Mutations in a minibinder against methylglyoxal synthase

The binder covered a patch of helices and loops on methylglyoxal synthase from Acuticoccus, where nonpolar side chains lay among charged ones. The starting design, 92 residues long, met this surface with its first two helices. All structures and binding outcomes here came from a prediction model and were not measured.

Target sequence: MDGQKRIALSAHDAAKPTLAAWAFANERALTAHRLTATGNTGRLLLAQTNLKADCLRSGALGGDMELGAMIAEGRIDLLILFTDPLTPKPHDLDPAPLVRVAAISQTVIALNEATADFILRSELMARPYPRPHAPPALPAVTQRIDARKGLA

Starting binder sequence: SQKKNIAKQFRQAAAKYQKNEKLAKEAEEAGGGKKAKKLERQAKELIKKFNAQLEYIADLYEEYVADEADRRRRRRGGDRDDRDDRRRRRRR

Predicted structure:
């Protein structure tokens, strides 16, 4: 992964306000990187932070997001996914399959605010970091013009 | 091919997740009552399908990674890497 990280932001419904407050508190550190968010999370971040201007330049907040695909395609360096461990809503996703894909791909993952704090303050956030033992990434299927060799 | 199938499965799962988020938002805007409960049930049913599909995708991705590791071993003369076997056992 490069010195500028590709960060995906998502949360269970009850954890979305916590994620938005965390992102607001850490805006300057986050704007150094390229951000992507899932639909309802992205809408809340746009409403409650100043990230929308920087994320438009980075190209990802508010777009349709395929978290698992982006992780497997090597398009995400850091997944921040705040879960509600006590009372997840019936419509909240199960994080376990995403954790499996992230573990296999050597994608950095934070499931809570404390982990995200430690990661964001790491010196590795500012430096290139070759993923140890990373498997071959899938070719990007949604935004590549010339991916036919990768599909064959 | 594995790559093409995995990509198709991810696109289908993403569509389910987007619809699930839309249904959940509409249920919240409905404020309560029968309409909100119907939308919540629809979102709950859709997330179950999404979770099952994502689990299947994780399985397909693991197979893809394992097949690529086998191809690398064949290029290196076919010898198995005993360190890989020990690492897999230790991680379990």
């Amino acid at each position: 992964m490069d010195g500028q990280k590709r960060i995906a932001l998502s949360a269970h419904d009850a954890a979305k306000p916590t994620l938005a407050a965390w992102a607001f508190a850490n805006e300057r550190a986050l704007t150094a990187h390229r951000l992507t968010a899932t639909g309802n999370t992205g809408r809340l971040l746009l409403a409650q932070t100043n990230l929308k201007a920087d994320c438009l330049r980075s190209g990802a907040l508010g777009g349709d997001m395929e978290l698992g695909a982006m992780i497997a395609e090597g398009r995400i360096d850091l997944l921040i996914l705040f879960t509600d461990p006590l009372t997840p809503k019936p419509h909240d996703l199960d994080p376990a399959p995403l954790v499996r894909v992230a573990a296999i791909s050597q994608t950095v993952i934070a499931l809570n605010e404390a982990t995200a704090d430690f990661i964001l303050r790491s010196e590795l956030m500012a430096r290139p970091y070759p993923r140890p033992h990373a498997p071959p990434a899938l070719p990007a299927v949604t935004q590549r013009i010339d991916a036919r060799k990768g599909l064959a | 091919s594995q790559k093409k199938n995995i990509a198709k499965q991810f696109r289908q799962a993403a569509a389910k997740y987007q619809k699930n988020e839309k249904l959940a938002k509409e249920a919240e805007e409905a404020g309560g009552g029968k309409k909100a409960k119907k939308l919540e049930r629809q979102a709950k049913e859709l997330i179950k399908k999404f979770n099952a599909q994502l689990e299947y995708i994780a399985d397909l991705y693991e197979e893809y990674v394992a097949d690529e590791a086998d191809r690398r071993r064949r290029r290196r003369g076919g010898d198995r890497d005993d360190r890989d076997d020990r690492r897999r056992r230790r991680r379990r």

Each mutant was built on the baseline, the best design up to that point, and compared with it. Mutations always refer to the binder.

K3L replaced a lysine at the start of helix 1 that rested on target P139. It seemed from the prediction that K3L left affinity lower. The leucine only grazed target L138, and binder E21 slipped off target N40. Lysine's longer chain may have been needed to reach the proline.

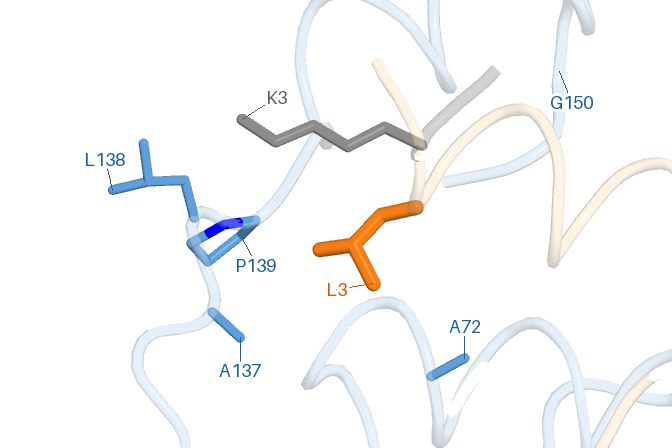
K3L near target L138 and P139, with the old side chain in gray, the new one in orange and target residues in blue. Only one of the repeated predictions is pictured each time, with dashes for its possible hydrogen bonds; the discussion ignores those that don't recur across predictions.

R87V changed a helix 3 arginine that had no lasting contact with the target. Once it was made, the binder was predicted to grip about as tightly as the baseline, and the mutation was not kept. Valine also stayed clear of the target, which probably explained the indifference, although binder F10 lost touch with target A72.

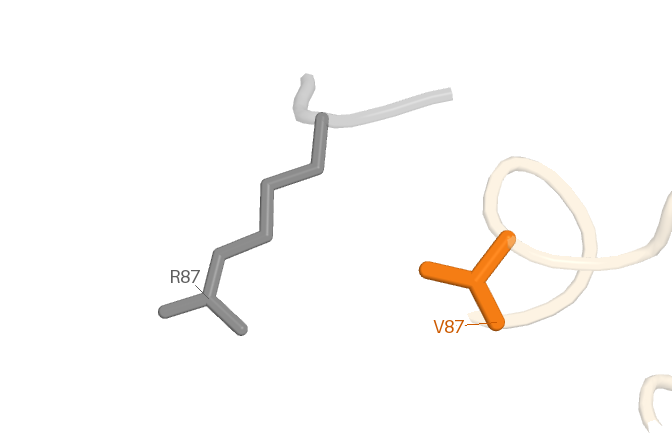
R87V, with the old binder laid onto the new pose and no target residue close enough to draw.

N51H altered a helix 2 asparagine that lay against target D94 and hydrogen-bonded to its backbone. Modeling suggested that the binder lost a great deal of affinity. The mutant could not be placed reliably on the target. A backbone hydrogen bond demands a particular reach and angle, which a larger side chain probably could not reproduce.

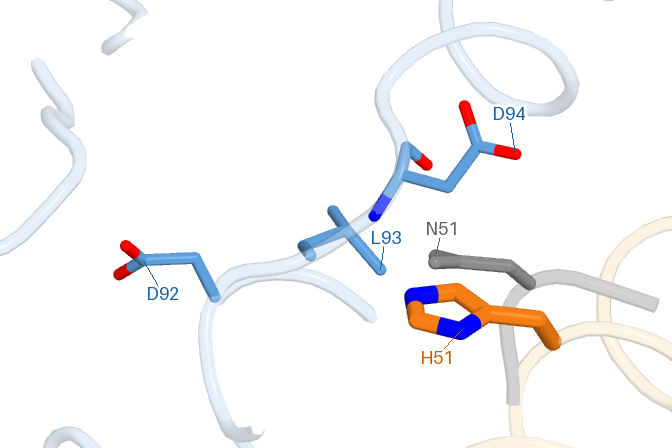
N51H beside target D92, L93 and D94.

A14V enlarged a helix 1 alanine that sat against target E66. For this mutant, the model expected binding to fall. Its position on the target was uncertain, but a branched side chain may have been too wide where the helix passed so close.

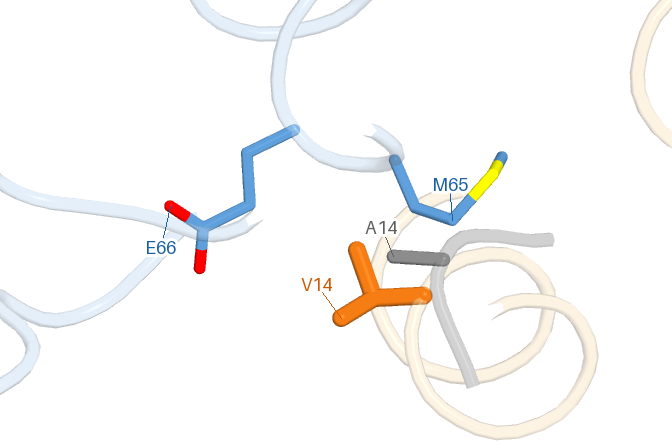
A14V beside target M65 and E66.

Q18G+K44N+L54M+Y61K spanned both contacting helices. Binder Q18 had touched target D64, K44 had touched target P90, L54 had met target P97 and L98, and Y61 had covered target A72, V101 and I104. Binding-wise, the mutant was predicted to be severely impaired, and no dependable complex emerged. Putting a charge on the nonpolar patch under Y61 was a plausible cause, though it could not be separated from the other mutations.

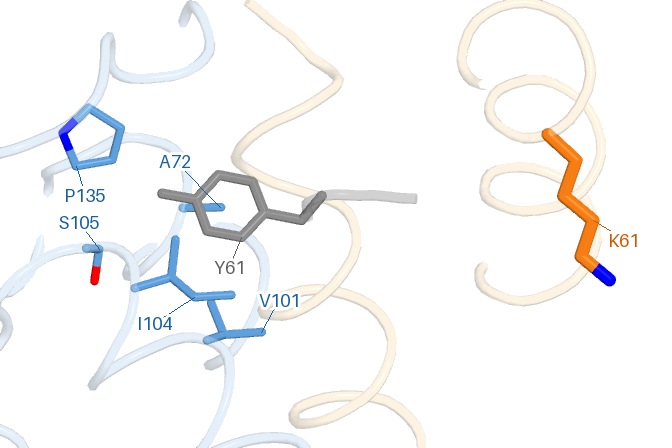
Y61K near target A72, V101 and I104, with the mutant laid onto the earlier design's pose.

A7W put the largest side chain in place of a helix 1 alanine that touched target V141. The mutation appeared to leave predicted affinity lower. The model settled on no clear binding mode, perhaps because the indole ring overfilled a gap suited to a methyl group.

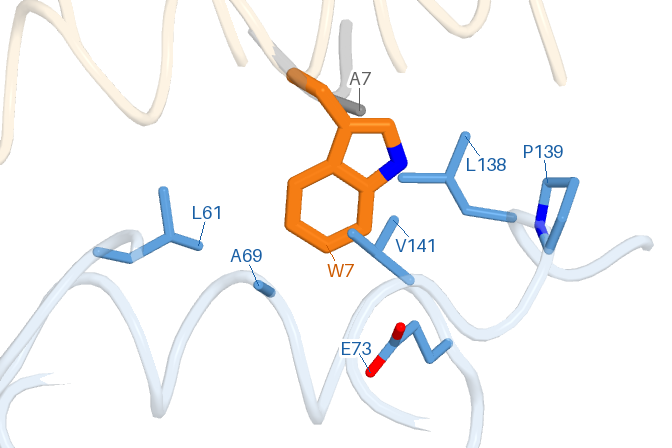
A7W among target L61, A69, L138, P139 and V141.

F50V shrank a helix 2 phenylalanine that leaned on target L93. With it in place, the binder was expected to grip more tightly, and this mutant became the baseline. Valine only brushed target M65 and L93, but binder Y17 now reached M65 and binder L54 reached L93. Meanwhile binder F10, A14 and E21 lost contact with target A72, E66 and N40, respectively. Removing the ring may have let its neighbors settle around the two nonpolar target side chains.

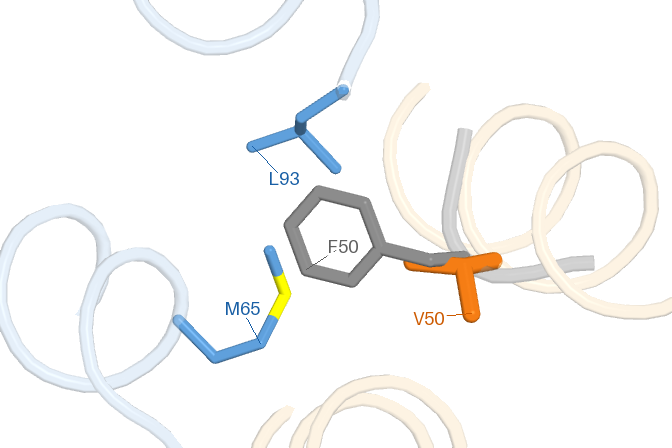
F50V beside target M65 and L93.

K3L+F10L+Y17T+V65F was built on that new baseline. Binder K3 had met target P139, F10 had lain over target G68 and A69, and V65 had touched target I104 and P135. Binder Y17 had hydrogen-bonded to target D64 while contacting M65 and L93. Modeling suggested a large loss of affinity, with no trustworthy placement. Threonine was probably too short to do the tyrosine's work, but F10 also lost its ring and K3L had already fared poorly alone, so the blame could not be assigned.

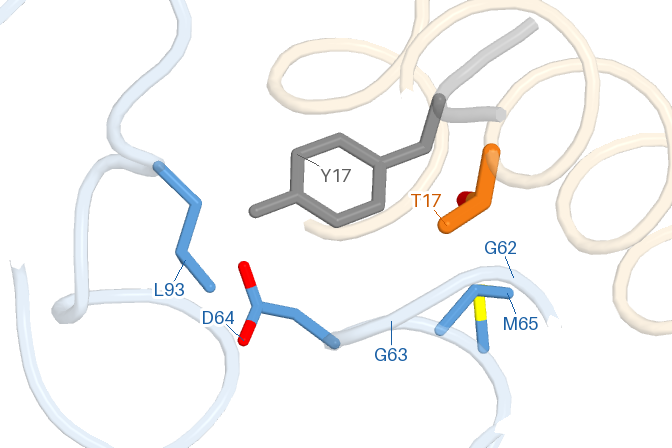
Y17T near target D64, M65 and L93.

A7D+F10R+A58V+E62T again involved both helices. Binder A7 had touched target V141, F10 had covered target G68 and A69, and A58 had sat against target P97 and R100. Binder E62 had formed a salt bridge with target R100 and touched I104. The model expected binding to fall steeply and could not dock the mutant with confidence. Burying new charges at positions 7 and 10 may have been costly, though neither was tested alone.

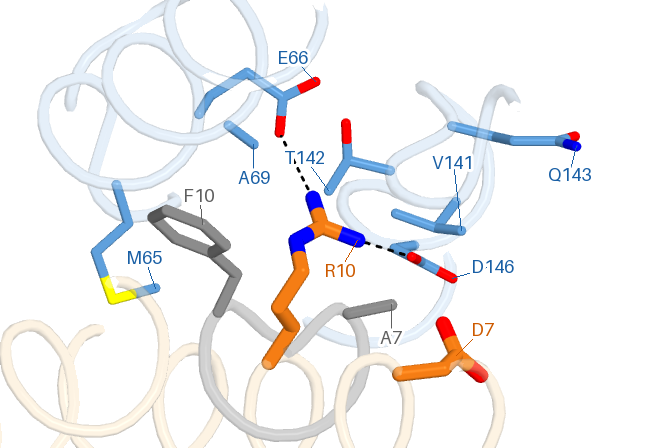
F10R and A7D near target M65, E66, A69 and V141.

I47E exchanged a helix 2 isoleucine that nestled against the target loop of H91, D92 and L93. In binding terms, the mutant was computed to be badly impaired. With no reliable complex to inspect, the likely reason was that glutamate gave up nonpolar contact and brought a negative charge next to target D92.

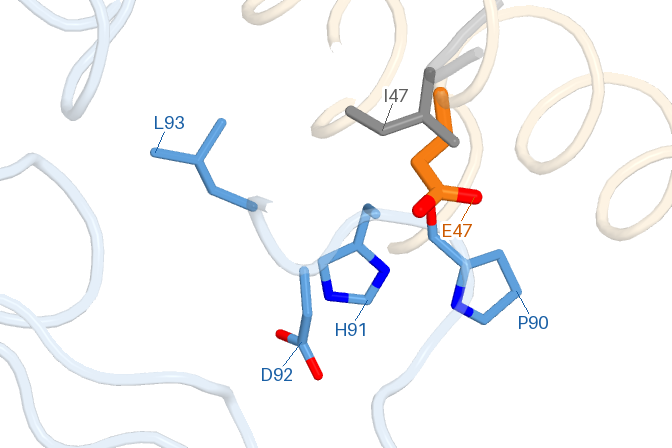
I47E at the target loop from P90 to L93.

D59G removed a helix 2 aspartate that formed a salt bridge with target R100. The prediction indicated that this left affinity lower. Glycine hardly reached the arginine, and binder Y61 lost a contact with target L138. The missing charge pair was the simplest explanation, and glycine may also have loosened the helix.

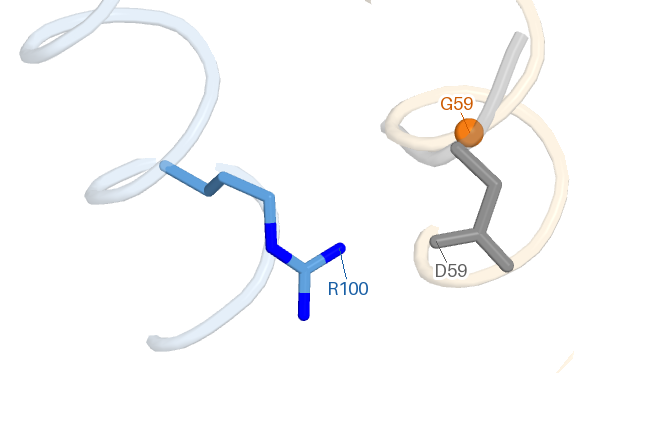
D59G opposite target R100.

I47L+N51R+L54T+E55V reworked the middle of helix 2. Binder I47 had lain along target H91 to L93, and N51 had bonded to the backbone of target D94. Binder L54 had touched target M65, L93 and P97, and E55 had paired with target R100. Once these were made, the predicted grip was far looser, and the pose was unresolved. The result agreed with N51H, but the other mutations could have contributed just as much.

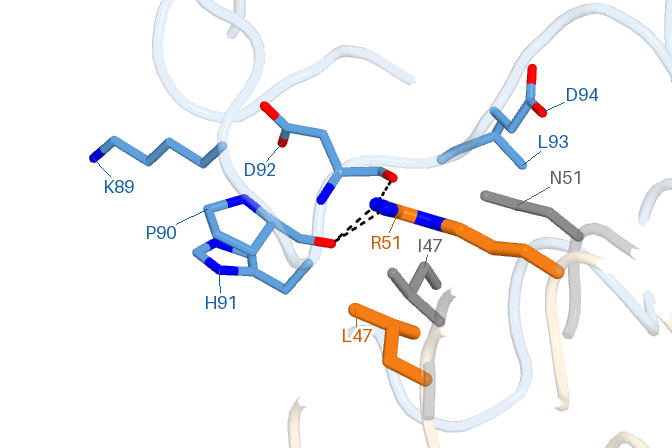
N51R and I47L beside the target loop from K89 to D94.

L54I+E55D+D59N+Y64F swapped residues for close relatives. Binder L54 had contacted target M65, L93 and P97, E55 and D59 had formed salt bridges with target R100, and Y64 had rested on target L138. Modeling suggested that the binder lost affinity. I54, D55 and F64 kept their partners, while N59 held R100 by a hydrogen bond instead. Binder A14 and E21 regained target E66 and N40, but Y17 left target M65 and A58 left R100. As with D59G, losing the charge at position 59 may have mattered, although it was not isolated here.

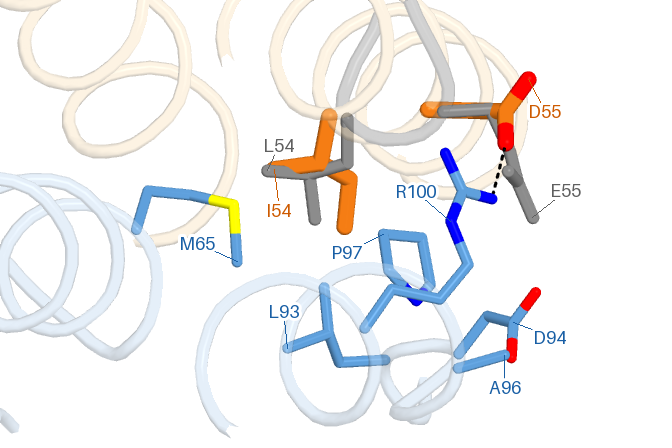
L54I and E55D near target M65, L93, P97 and R100.

A15G+E21Q+E62Q+A69Q changed binder A15, E21 and A69, which had no lasting target contact, along with E62, which paired with target R100 and touched I104. For this set, the model expected binding to rise, and it became the baseline. Q62 hydrogen-bonded to R100 and stayed on I104, Q69 skimmed target P135 and P136, and G15 and Q21 remained out of contact. Binder I47 lost target L93, and A58 lost R100. The contacts did not clearly explain the gain, and no single mutation could be credited, but the salt bridge from position 62 appeared dispensable in this setting.

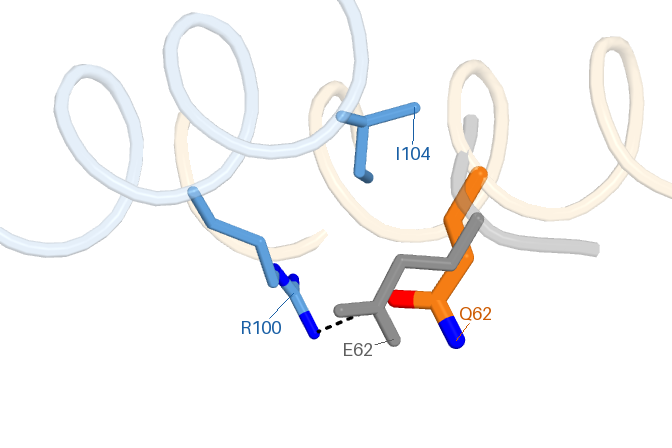
E62Q beside target R100 and I104.

A24Q lengthened a helix 1 alanine that touched target H91. Binding-wise, the mutant was predicted to be impaired. Glutamine still met H91, and binder A58 regained target R100, but binder N20 lost H91 and I47 lost target D92. The longer side chain may have nudged this loop away from its other partners.

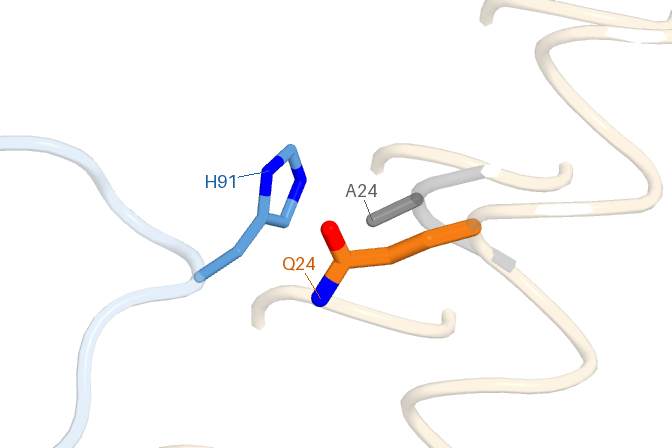
A24Q beside target H91.

A7S added a hydroxyl to the alanine that, in this baseline, lightly touched target V141 and R144. It seemed to leave computed affinity lower. Serine made no stable contact, and binder A13 lost target M65, although binder R72 gained a hydrogen bond to the backbone of target A134. Taken with A7W, this suggested that the position suited a side chain both small and nonpolar.

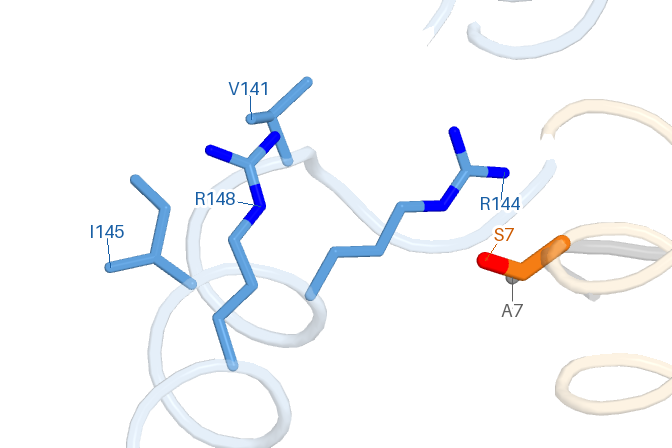
A7S near target V141, R144, I145 and R148.

K4E reversed the charge of a helix 1 lysine that grazed target R144. Once it was made, the binder was predicted to grip more tightly, and the mutation was kept. Glutamate likewise only grazed R144, while binder V65 gained target P136 and binder R72 bonded to the backbone of target A134. No salt bridge appeared, but replacing repulsion with attraction near the arginine was a plausible reason.

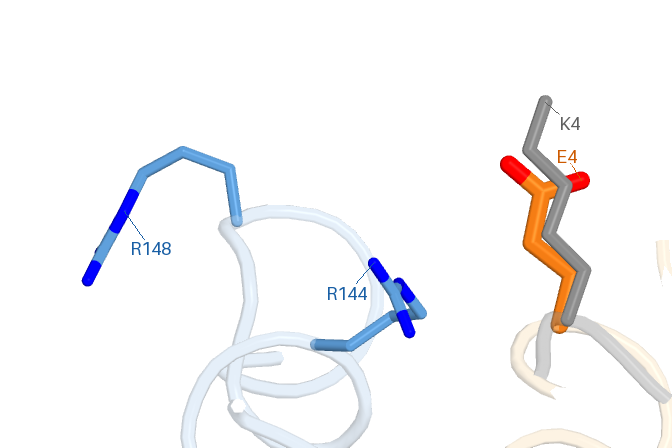
K4E near target R144 and R148.

The best design overall carried K4E+A15G+E21Q+F50V+E62Q+A69Q. It was predicted to bind far better than the starting design, with a confidently modeled interface.

Final binder sequence: SQKENIAKQFRQAAGKYQKNQKLAKEAEEAGGGKKAKKLERQAKELIKKVNAQLEYIADLYQEYVADEQDRRRRRRGGDRDDRDDRRRRRRR

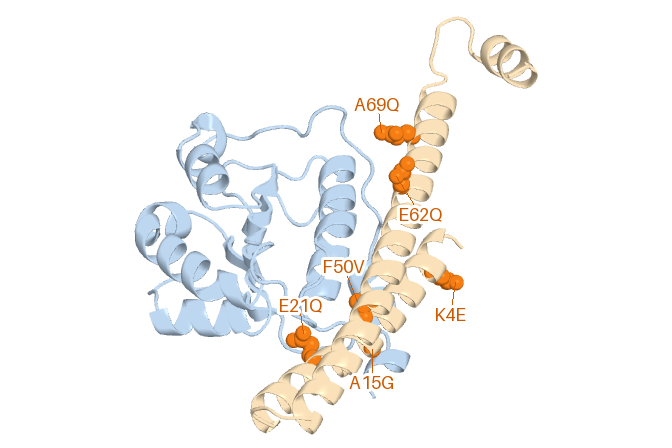
The whole final complex, with the target in pale blue, the binder in pale orange and side chains that differ from the start as orange spheres.

Overall, the predictions favored a nonpolar center with a few well-placed polar partners. Binder Y17 and L54 shared target M65 and L93, and valine served better than phenylalanine next to them at position 50. The target loop from P90 to D94 called for nonpolar I47 and the backbone hydrogen bond of N51. Aromatic side chains covered target G68 and A69 (binder F10) and target A72, V101 and I104 (binder Y61), though these were changed only in combinations. Acidic residues were favored at position 59, facing target R100, and at position 4, near target R144, while lysine outdid leucine at position 3, on target P139. The changes the predictions counted against were added bulk at the closely fitting alanines 7, 14 and 24, a polar group at 7, a negative charge at 47, a larger residue at 51 and loss of the charge at 59.